Design review of a minibinder against a DUF6292 family protein

The target is a DUF6292 family protein from Sciscionella.

Target sequence: MYNESDIDWLDWALRTYVHRVAAGFGLGPGATCCEVAELANAYIALATPAPHRPDREAALVWDQRYGWAFGIETYSGEDLLILAYHTEKLLPEPDAVVTFVKSVRAEPENYPTPADPPRFDTTTEELTSQLLTYLPVVG

Starting binder: PPIYSEEEARRRVNALGRRLMEIDVAAGDPDEARAIYDEARRIVDQMDSPEAARFALYLDGLEIVVERLQ

Structure prediction before any mutation:
């Protein structure tokens, strides 16, 4: 459960992190969507052909419970057909997400399927604090 | 130093946090970032609501960023 005053912190921190991940694919903020409701989630439209579905595009989805997942956009745009989950961290480094996508495309059997997704137990407050560590740093 | 109502403290901490989150790479000044963080921490320390604990946790995350600027 989150407090309305916390929405700005989580929303800002999540967008910043997701934009950094998208930048690793050469994509700007327009390819991303972030939402904070009961749980936080995000989406990156990769604008590349999906595996075995040249008429569909690949995408990444992230949510607070399951972390990053790679999938196929549907015609309706309401559902993503999940092919694989990232298993190691809820908030991997942006470069690690790029590596995840490359690895899934090459060796999809090495990742959990939708029937056995990872499960993260991070509270909204802990999530916000962890996301804030990804803010850009310049010396 | 000023003493704020809980509502005003919340508003000021949110504004200071936003300033820290928006620090531009080209304009990032380690002393400015530290000052903003210290002021936010000072205000949170005078608060006595459940929000204070949440803000303290968020500031713990931001402290890592502020220290990297040094």
């Amino acid at each position: 459960m989150y407090n309305e005053s916390d929405i700005d912190w989580l929303d800002w921190a999540l967008r910043t992190y997701v934009h950094r991940v998208a930048a690793g694919f050469g994509l700007g903020p327009g390819a991303t969507c972030c939402e904070v409701a009961e749980l936080a989630n995000a989406y990156i439209a990769l604008a590349t052909p999906a595996p075995h579905r040249p008429d569909r595009e690949a995408a990444l989805v992230w949510d607070q419970r399951y972390g990053w997942a790679f999938g196929i956009e549907t015609y309706s745009g309401e559902d993503l057909l999940i092919l694989a989950y990232h298993t190691e961290k809820l908030l991997p480094e942006p470069d690690a997400v790029v590596t995840f996508v490359k690895s899934v495309r090459a060796e999809p059997e090495n990742y959990p399927t939708p029937a056995d997704p990872p499960r993260f137990d991070t509270t909204t407050e802990e999530l916000t604090s962890q996301l804030l560590t990804y803010l850009p740093v310049v010396g | 130093p000023p003493i704020y109502s809980e509502e005003e403290a919340r508003r000021r901490v949110n504004a200071l946090g936003r300033r820290l989150m928006e620090i531009d790479v080209a304009a990032g000044d380690p002393d400015e970032a530290r000052a903003i963080y210290d002021e936010a921490r000072r205000i949170v320390d005078q608060m006595d609501s459940p929000e204070a604990a949440r803000f303290a946790l968020y500031l713990d995350g931001l402290e890592i960023v502020v220290e990297r600027l040094q």

All structures and outcomes here were computed, and none was measured in an experiment.

The first mutant altered the binder by R54→Q/I64→T, and its predicted grip loosened greatly. No reliable complex emerged. Both positions lay in helix 3, where R54 had formed a salt bridge with target D6 and rested against target E125, while I64 had grazed target T133. Glutamine removed a positive charge beside two acids, a plausible cost, though threonine may have contributed.

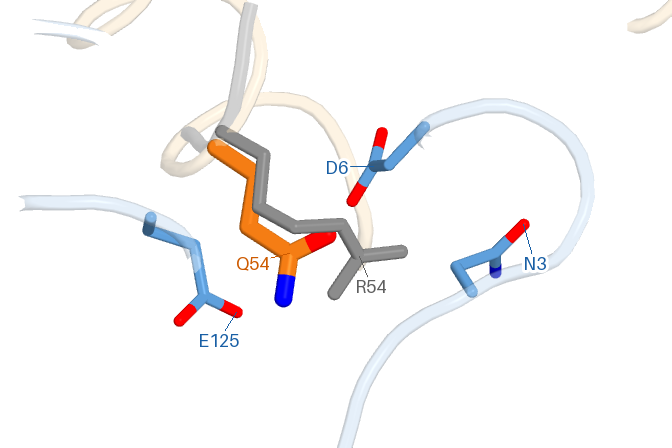
R54→Q near target D6 and E125, overlaid on the parent's pose, with the old side chain gray, the new one orange and target residues blue. The close-ups each come from a single predicted structure, whose polar contacts are dashed; only those that persist from model to model count as bonds in the text.

Bearing D24→L/V65→P, the binder was predicted to bind much more strongly. In the binder's loop, D24 had made no stable contact, whereas leucine brushed target L135, P136 and V137, a nonpolar stretch that probably suited it better than a charge. P65 kept valine's contacts with target T133 and L135, although binder Y58 lost its hydrogen bond to target D6. This mutant became the parent.

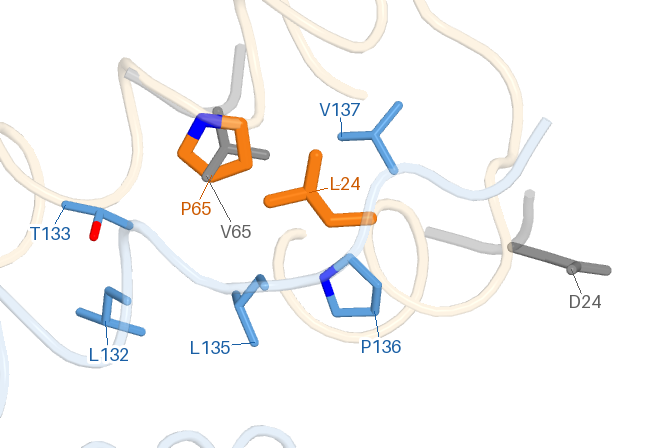
D24→L and V65→P beside target T133, L135, P136 and V137.

As I read the prediction, R18→K/A26→P was a large loss for binding. It gave no dependable pose. R18, in helix 1, had formed a salt bridge with target D8, and loop residue A26 had no lasting contact. Lysine's shorter reach or proline's rigid backbone could have been responsible.

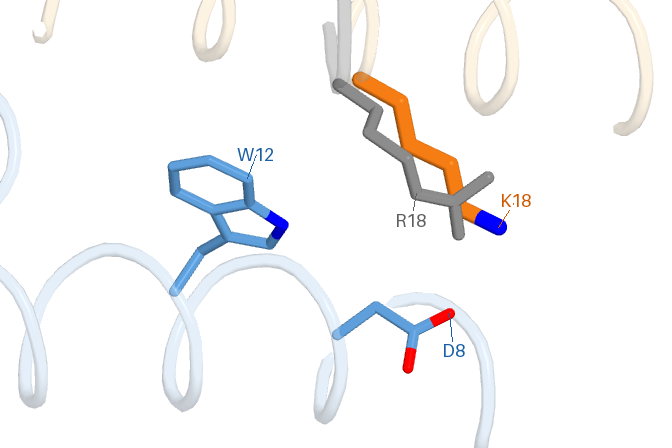
R18→K near target D8 and W12, overlaid on the parent's pose.

With A26→P/R54→K, the modelled grip again slackened sharply, and the binder could not be placed with confidence. In the parent, R54 formed salt bridges with both target D6 and E125. Lysine preserved the charge, so the contacts offered no clear explanation, though this mutant shared P26 with the previous one.

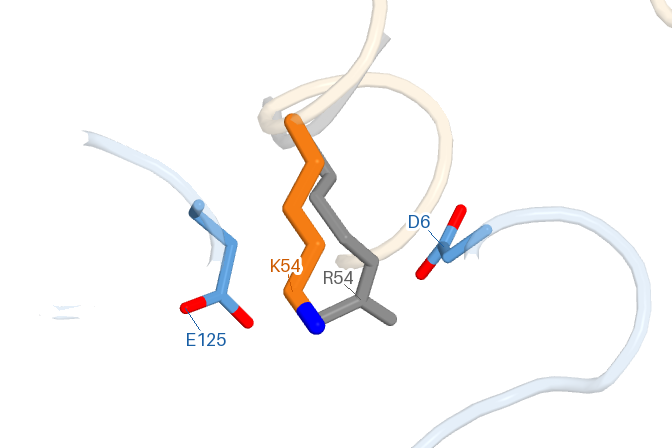
R54→K near target D6 and E125, overlaid on the parent's pose.

Carrying E22→K/A26→P, the binder was expected to bind far less strongly. Its position on the target was unresolved. E22, in helix 1, had lain against target W12, and lysine reversed its charge. The recurrence of P26 suggested that this parent's loop accommodated it poorly, but it was never tested alone.

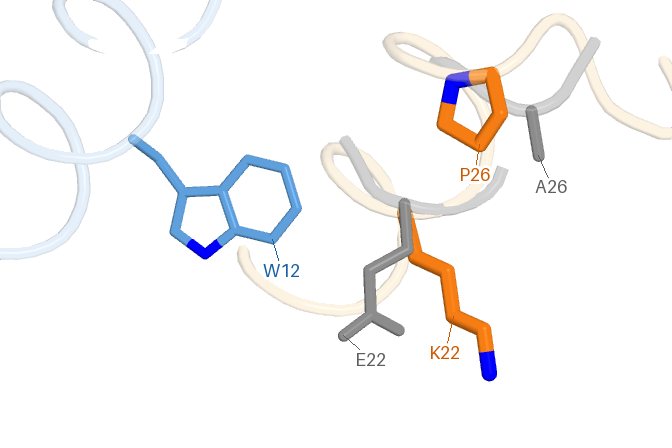
E22→K and A26→P with target W12, overlaid on the parent's pose.

I took L24→N/R54→W to be a major predicted setback. There was no credible complex to inspect. Asparagine put a polar group where binder L24 had skimmed target L135 to V137, and tryptophan put a bulky neutral ring beside target D6 and E125. Either could have been a mismatch.

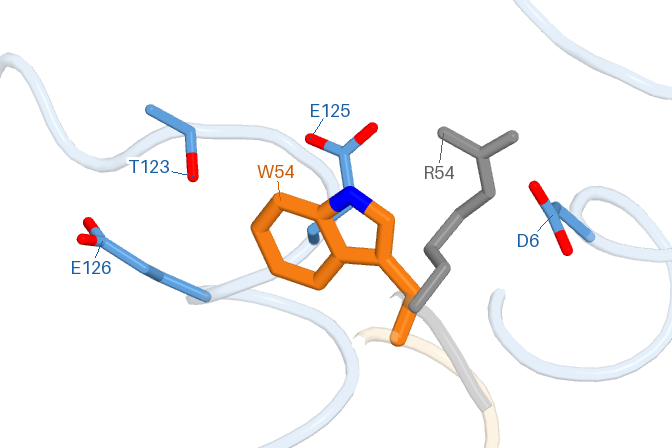
R54→W near target D6, E125 and E126, overlaid on the parent's pose.

The binder was next altered by R10→A/Y58→F, which loosened its computed hold. Alanine gave up a glancing contact between helix 1 and target S5, and binder N14 lost contact with that serine too. In helix 3, F58 retained all of tyrosine's neighbors: target D6, W9, E125, T128 and L132. The missing hydroxyl may have mattered near the acids, but it had made no steady hydrogen bond in this parent.

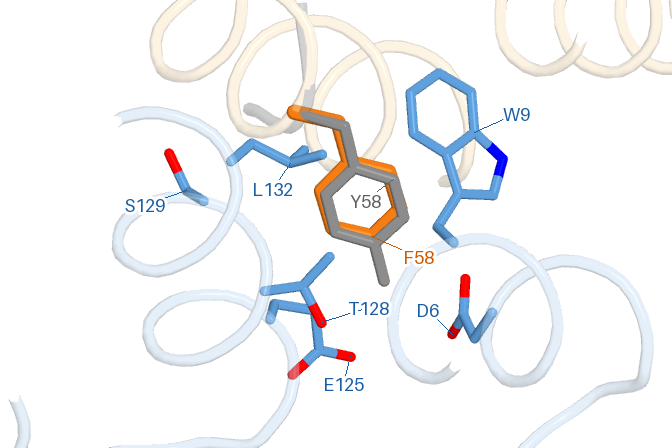
Y58→F among target D6, W9, E125, T128 and L132.

With N14→G/V25→I in place, predicted binding was much weaker, and no trustworthy pose was found. Binder N14 had hydrogen bonded to target W9 and touched target S5. Glycine could do neither through a side chain, and it tends to destabilize helices. Isoleucine added bulk where loop residue V25 had fitted against target W12 and P136.

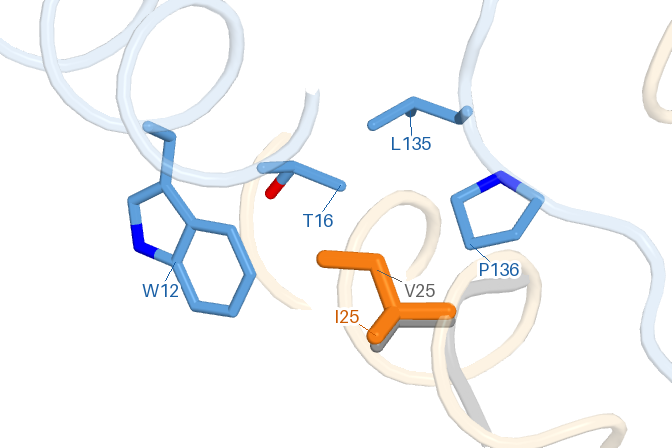
V25→I near target W12, T16, L135 and P136, overlaid on the parent's pose.

To my eye, V25→T/L69→Q was a heavy loss in the model. T25 stayed on target W12 but traded target P136 for T16 and L135. At the end of helix 3, Q69 abandoned leucine's contact with target V137. Binder L24 and P30 reached target V138, and Y58 regained its hydrogen bond. However, binder L62 left target W9, P65 left target L135, and R68 lost its hydrogen bond to the target T133 backbone. Two polar replacements on a largely nonpolar surface apparently unsettled the fit.

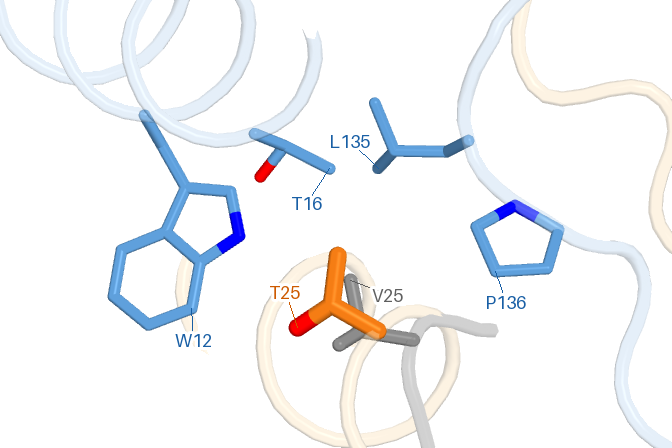
V25→T beside target W12, T16, L135 and P136.

Altering the binder by R54→F/I64→L greatly weakened its predicted grip and left its placement uncertain. Phenylalanine could not reproduce the salt bridges to target D6 and E125, and leucine reshaped a side chain that had rested on target T133. Every neutral residue tried at binder position 54 had now accompanied a large loss, though always alongside another replacement.

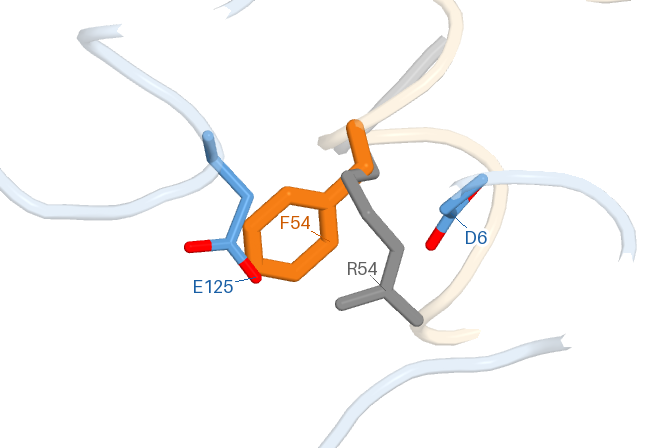
R54→F near target D6 and E125, overlaid on the parent's pose.

The N14→H/F55→M mutant was computed to bind less strongly. H14 kept the hydrogen bond to target W9 and lay against target D6, I7 and W9. In helix 3, however, M55 lost phenylalanine's contact with W9, perhaps because a flexible chain matched the indole less well than a ring. Binder R54 also stopped packing against target D6, and R68 lost its hydrogen bond to the target backbone.

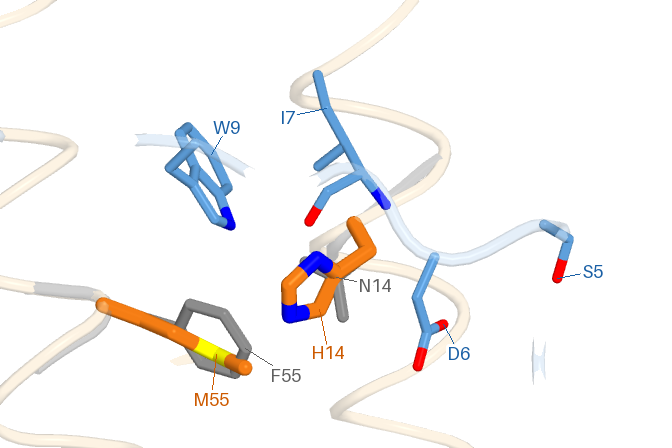
N14→H and F55→M around target S5, D6, I7 and W9.

By my reading, F55→Y/P65→V was a predicted loss for binding. Y55 still met target W9, and the restored V65 still met target T133 and L135. The differences lay elsewhere: binder N14, R18 and M21 picked up target I7, while the R18 salt bridge to target D8 broke, N14 left target S5 and R54 packed less against target D6. This rearrangement could not be assigned to either replacement.

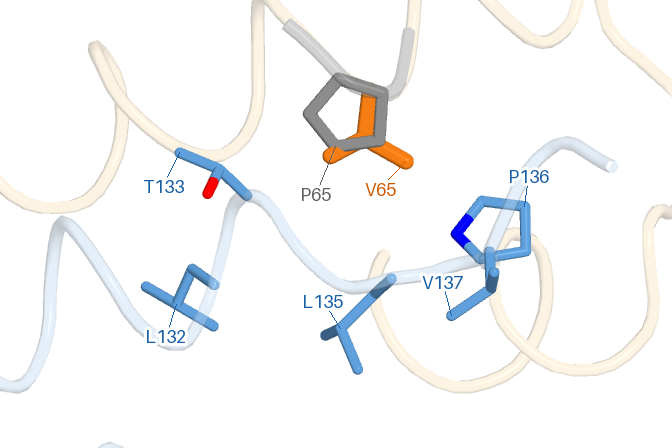
P65→V beside target L132, T133, L135 and V137.

The binder was then altered by A27→G/R54→K, and its modelled grip tightened. The contacts did not explain why. G27 only grazed target V138, where alanine had packed, K54 lay against target E125 without arginine's salt bridges, and binder N14 left target S5. Glycine may have eased the loop's backbone while lysine kept a positive charge near the acids. Both replacements passed into the new parent.

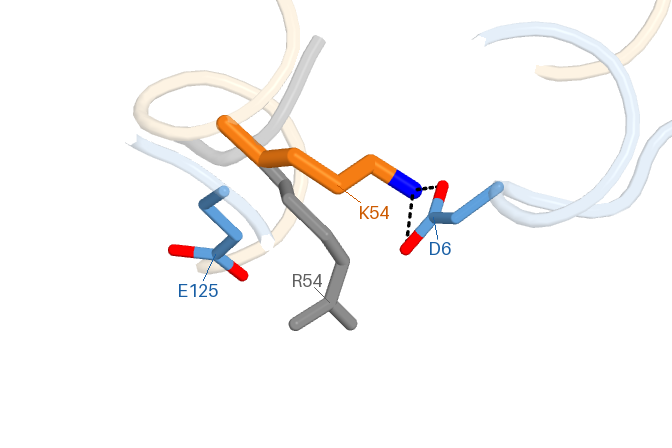
R54→K beside target D6 and E125.

Bearing E22→M/R68→N, the binder was predicted to bind far more weakly. M22 kept the contact with target W12. Near the end of helix 3, the shorter N68 lost both arginine's hydrogen bond to the target T133 backbone and its packing on target V137. Binder I64 also left T133, although L24 settled against target L135. Lost reach at position 68 seemed the likelier cause.

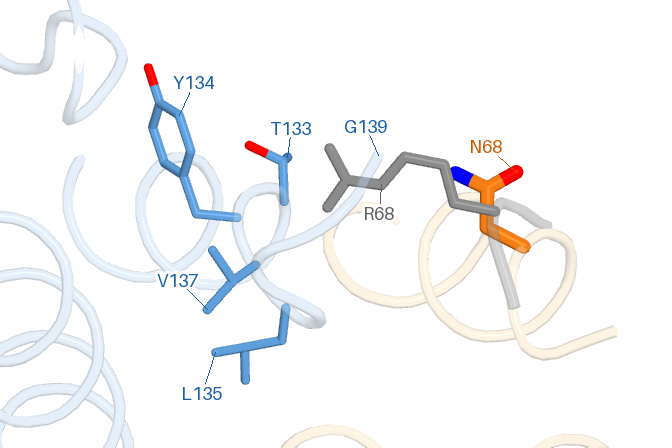
R68→N near target T133, L135 and V137.

I counted V13→I/L69→I as a steep predicted loss, with no convincing pose. V13, in helix 1, had only just reached target W9, and binder L69 had rested on target V137. Both replacements were chemically mild, so extra bulk at 13 or altered branching at 69 remained only guesses.

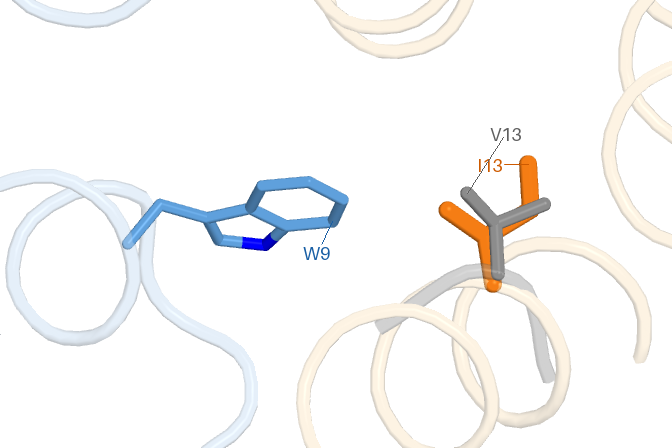
V13→I near target W9, overlaid on the parent's pose.

With A26→P/L62→A, the binder's computed grip grew firmer. Whereas A26 had merely brushed target V138, P26 lay along target P136, V137, V138 and G139, and binder L24 packed on target L135. In helix 3, A62 gave up leucine's contact with target W9 and only grazed target L132. Proline's ring apparently suited the target's nonpolar tail. Since P26 had appeared in three earlier large losses, one of them with K54, the neighboring G27 or the smaller A62 may have let it fit. This mutant became the parent.

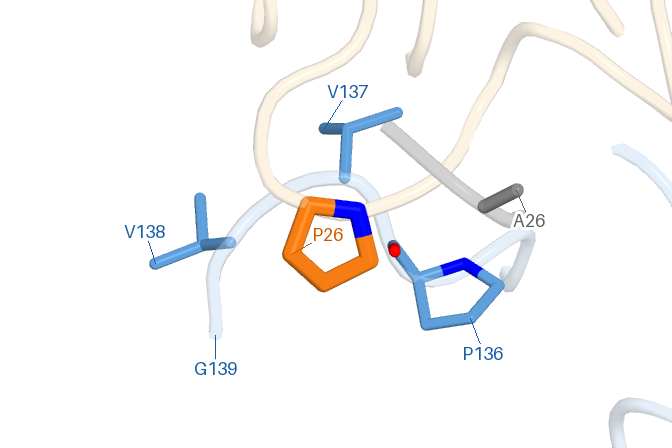
A26→P along target P136, V137, V138 and G139, with the parent overlaid on the new pose.

Carrying A15→D/Y58→F, the binder was expected to bind much less strongly. Position 15 made no stable contact before or after, but aspartate tends to weaken a helix and added negative charge against an acidic target. F58 kept target W9, E125 and T128 but lost target L132. Both mutants containing F58 had lost ground, which hinted at a preference for tyrosine without isolating it.

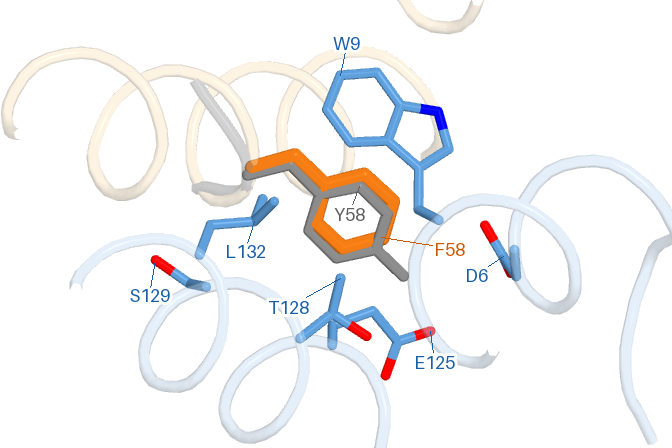
Y58→F among target W9, E125, T128 and L132.

The best design overall carried D24→L/A26→P/A27→G/R54→K/L62→A/V65→P. It was predicted to bind far better than the starting binder, with a confidently modelled interface.

Final binder: PPIYSEEEARRRVNALGRRLMEILVPGGDPDEARAIYDEARRIVDQMDSPEAAKFALYLDGAEIPVERLQ

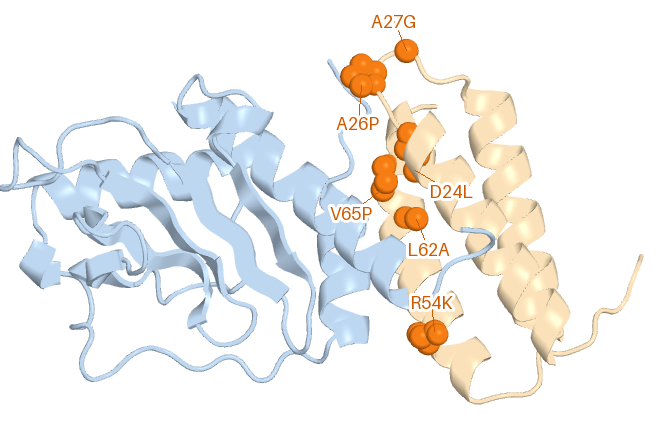
The whole final complex, with the target pale blue, the binder pale orange and side chains that differ from the start shown as orange spheres.

Because replacements always came in pairs, the preferences at single positions remained inferences. Around target W9, W12 and L132, the predictions favored a hydrogen-bonding N14, a nonpolar M21 and aromatic F55 and Y58, with binder E22 against W12. They favored positive side chains at the target's acids: binder R18 at D8, and arginine or lysine at 54 beside D6 and E125. In the final model, K54 did form a salt bridge with D6. Binder L57 covered target E125, E126 and S129, with a backbone hydrogen bond to the serine.

Along the target's tail, from T133 to G139, the predictions favored nonpolar L24, P26, I64, P65 and L69 on the binder, together with the long side chain of R68. They disfavored mutants with a neutral residue at 54, polar residues at 24, 25 or 69, a shorter residue at 68, glycine at 14, or phenylalanine at 58. P26 was favored only in the company of G27 and A62, so those three are best kept together.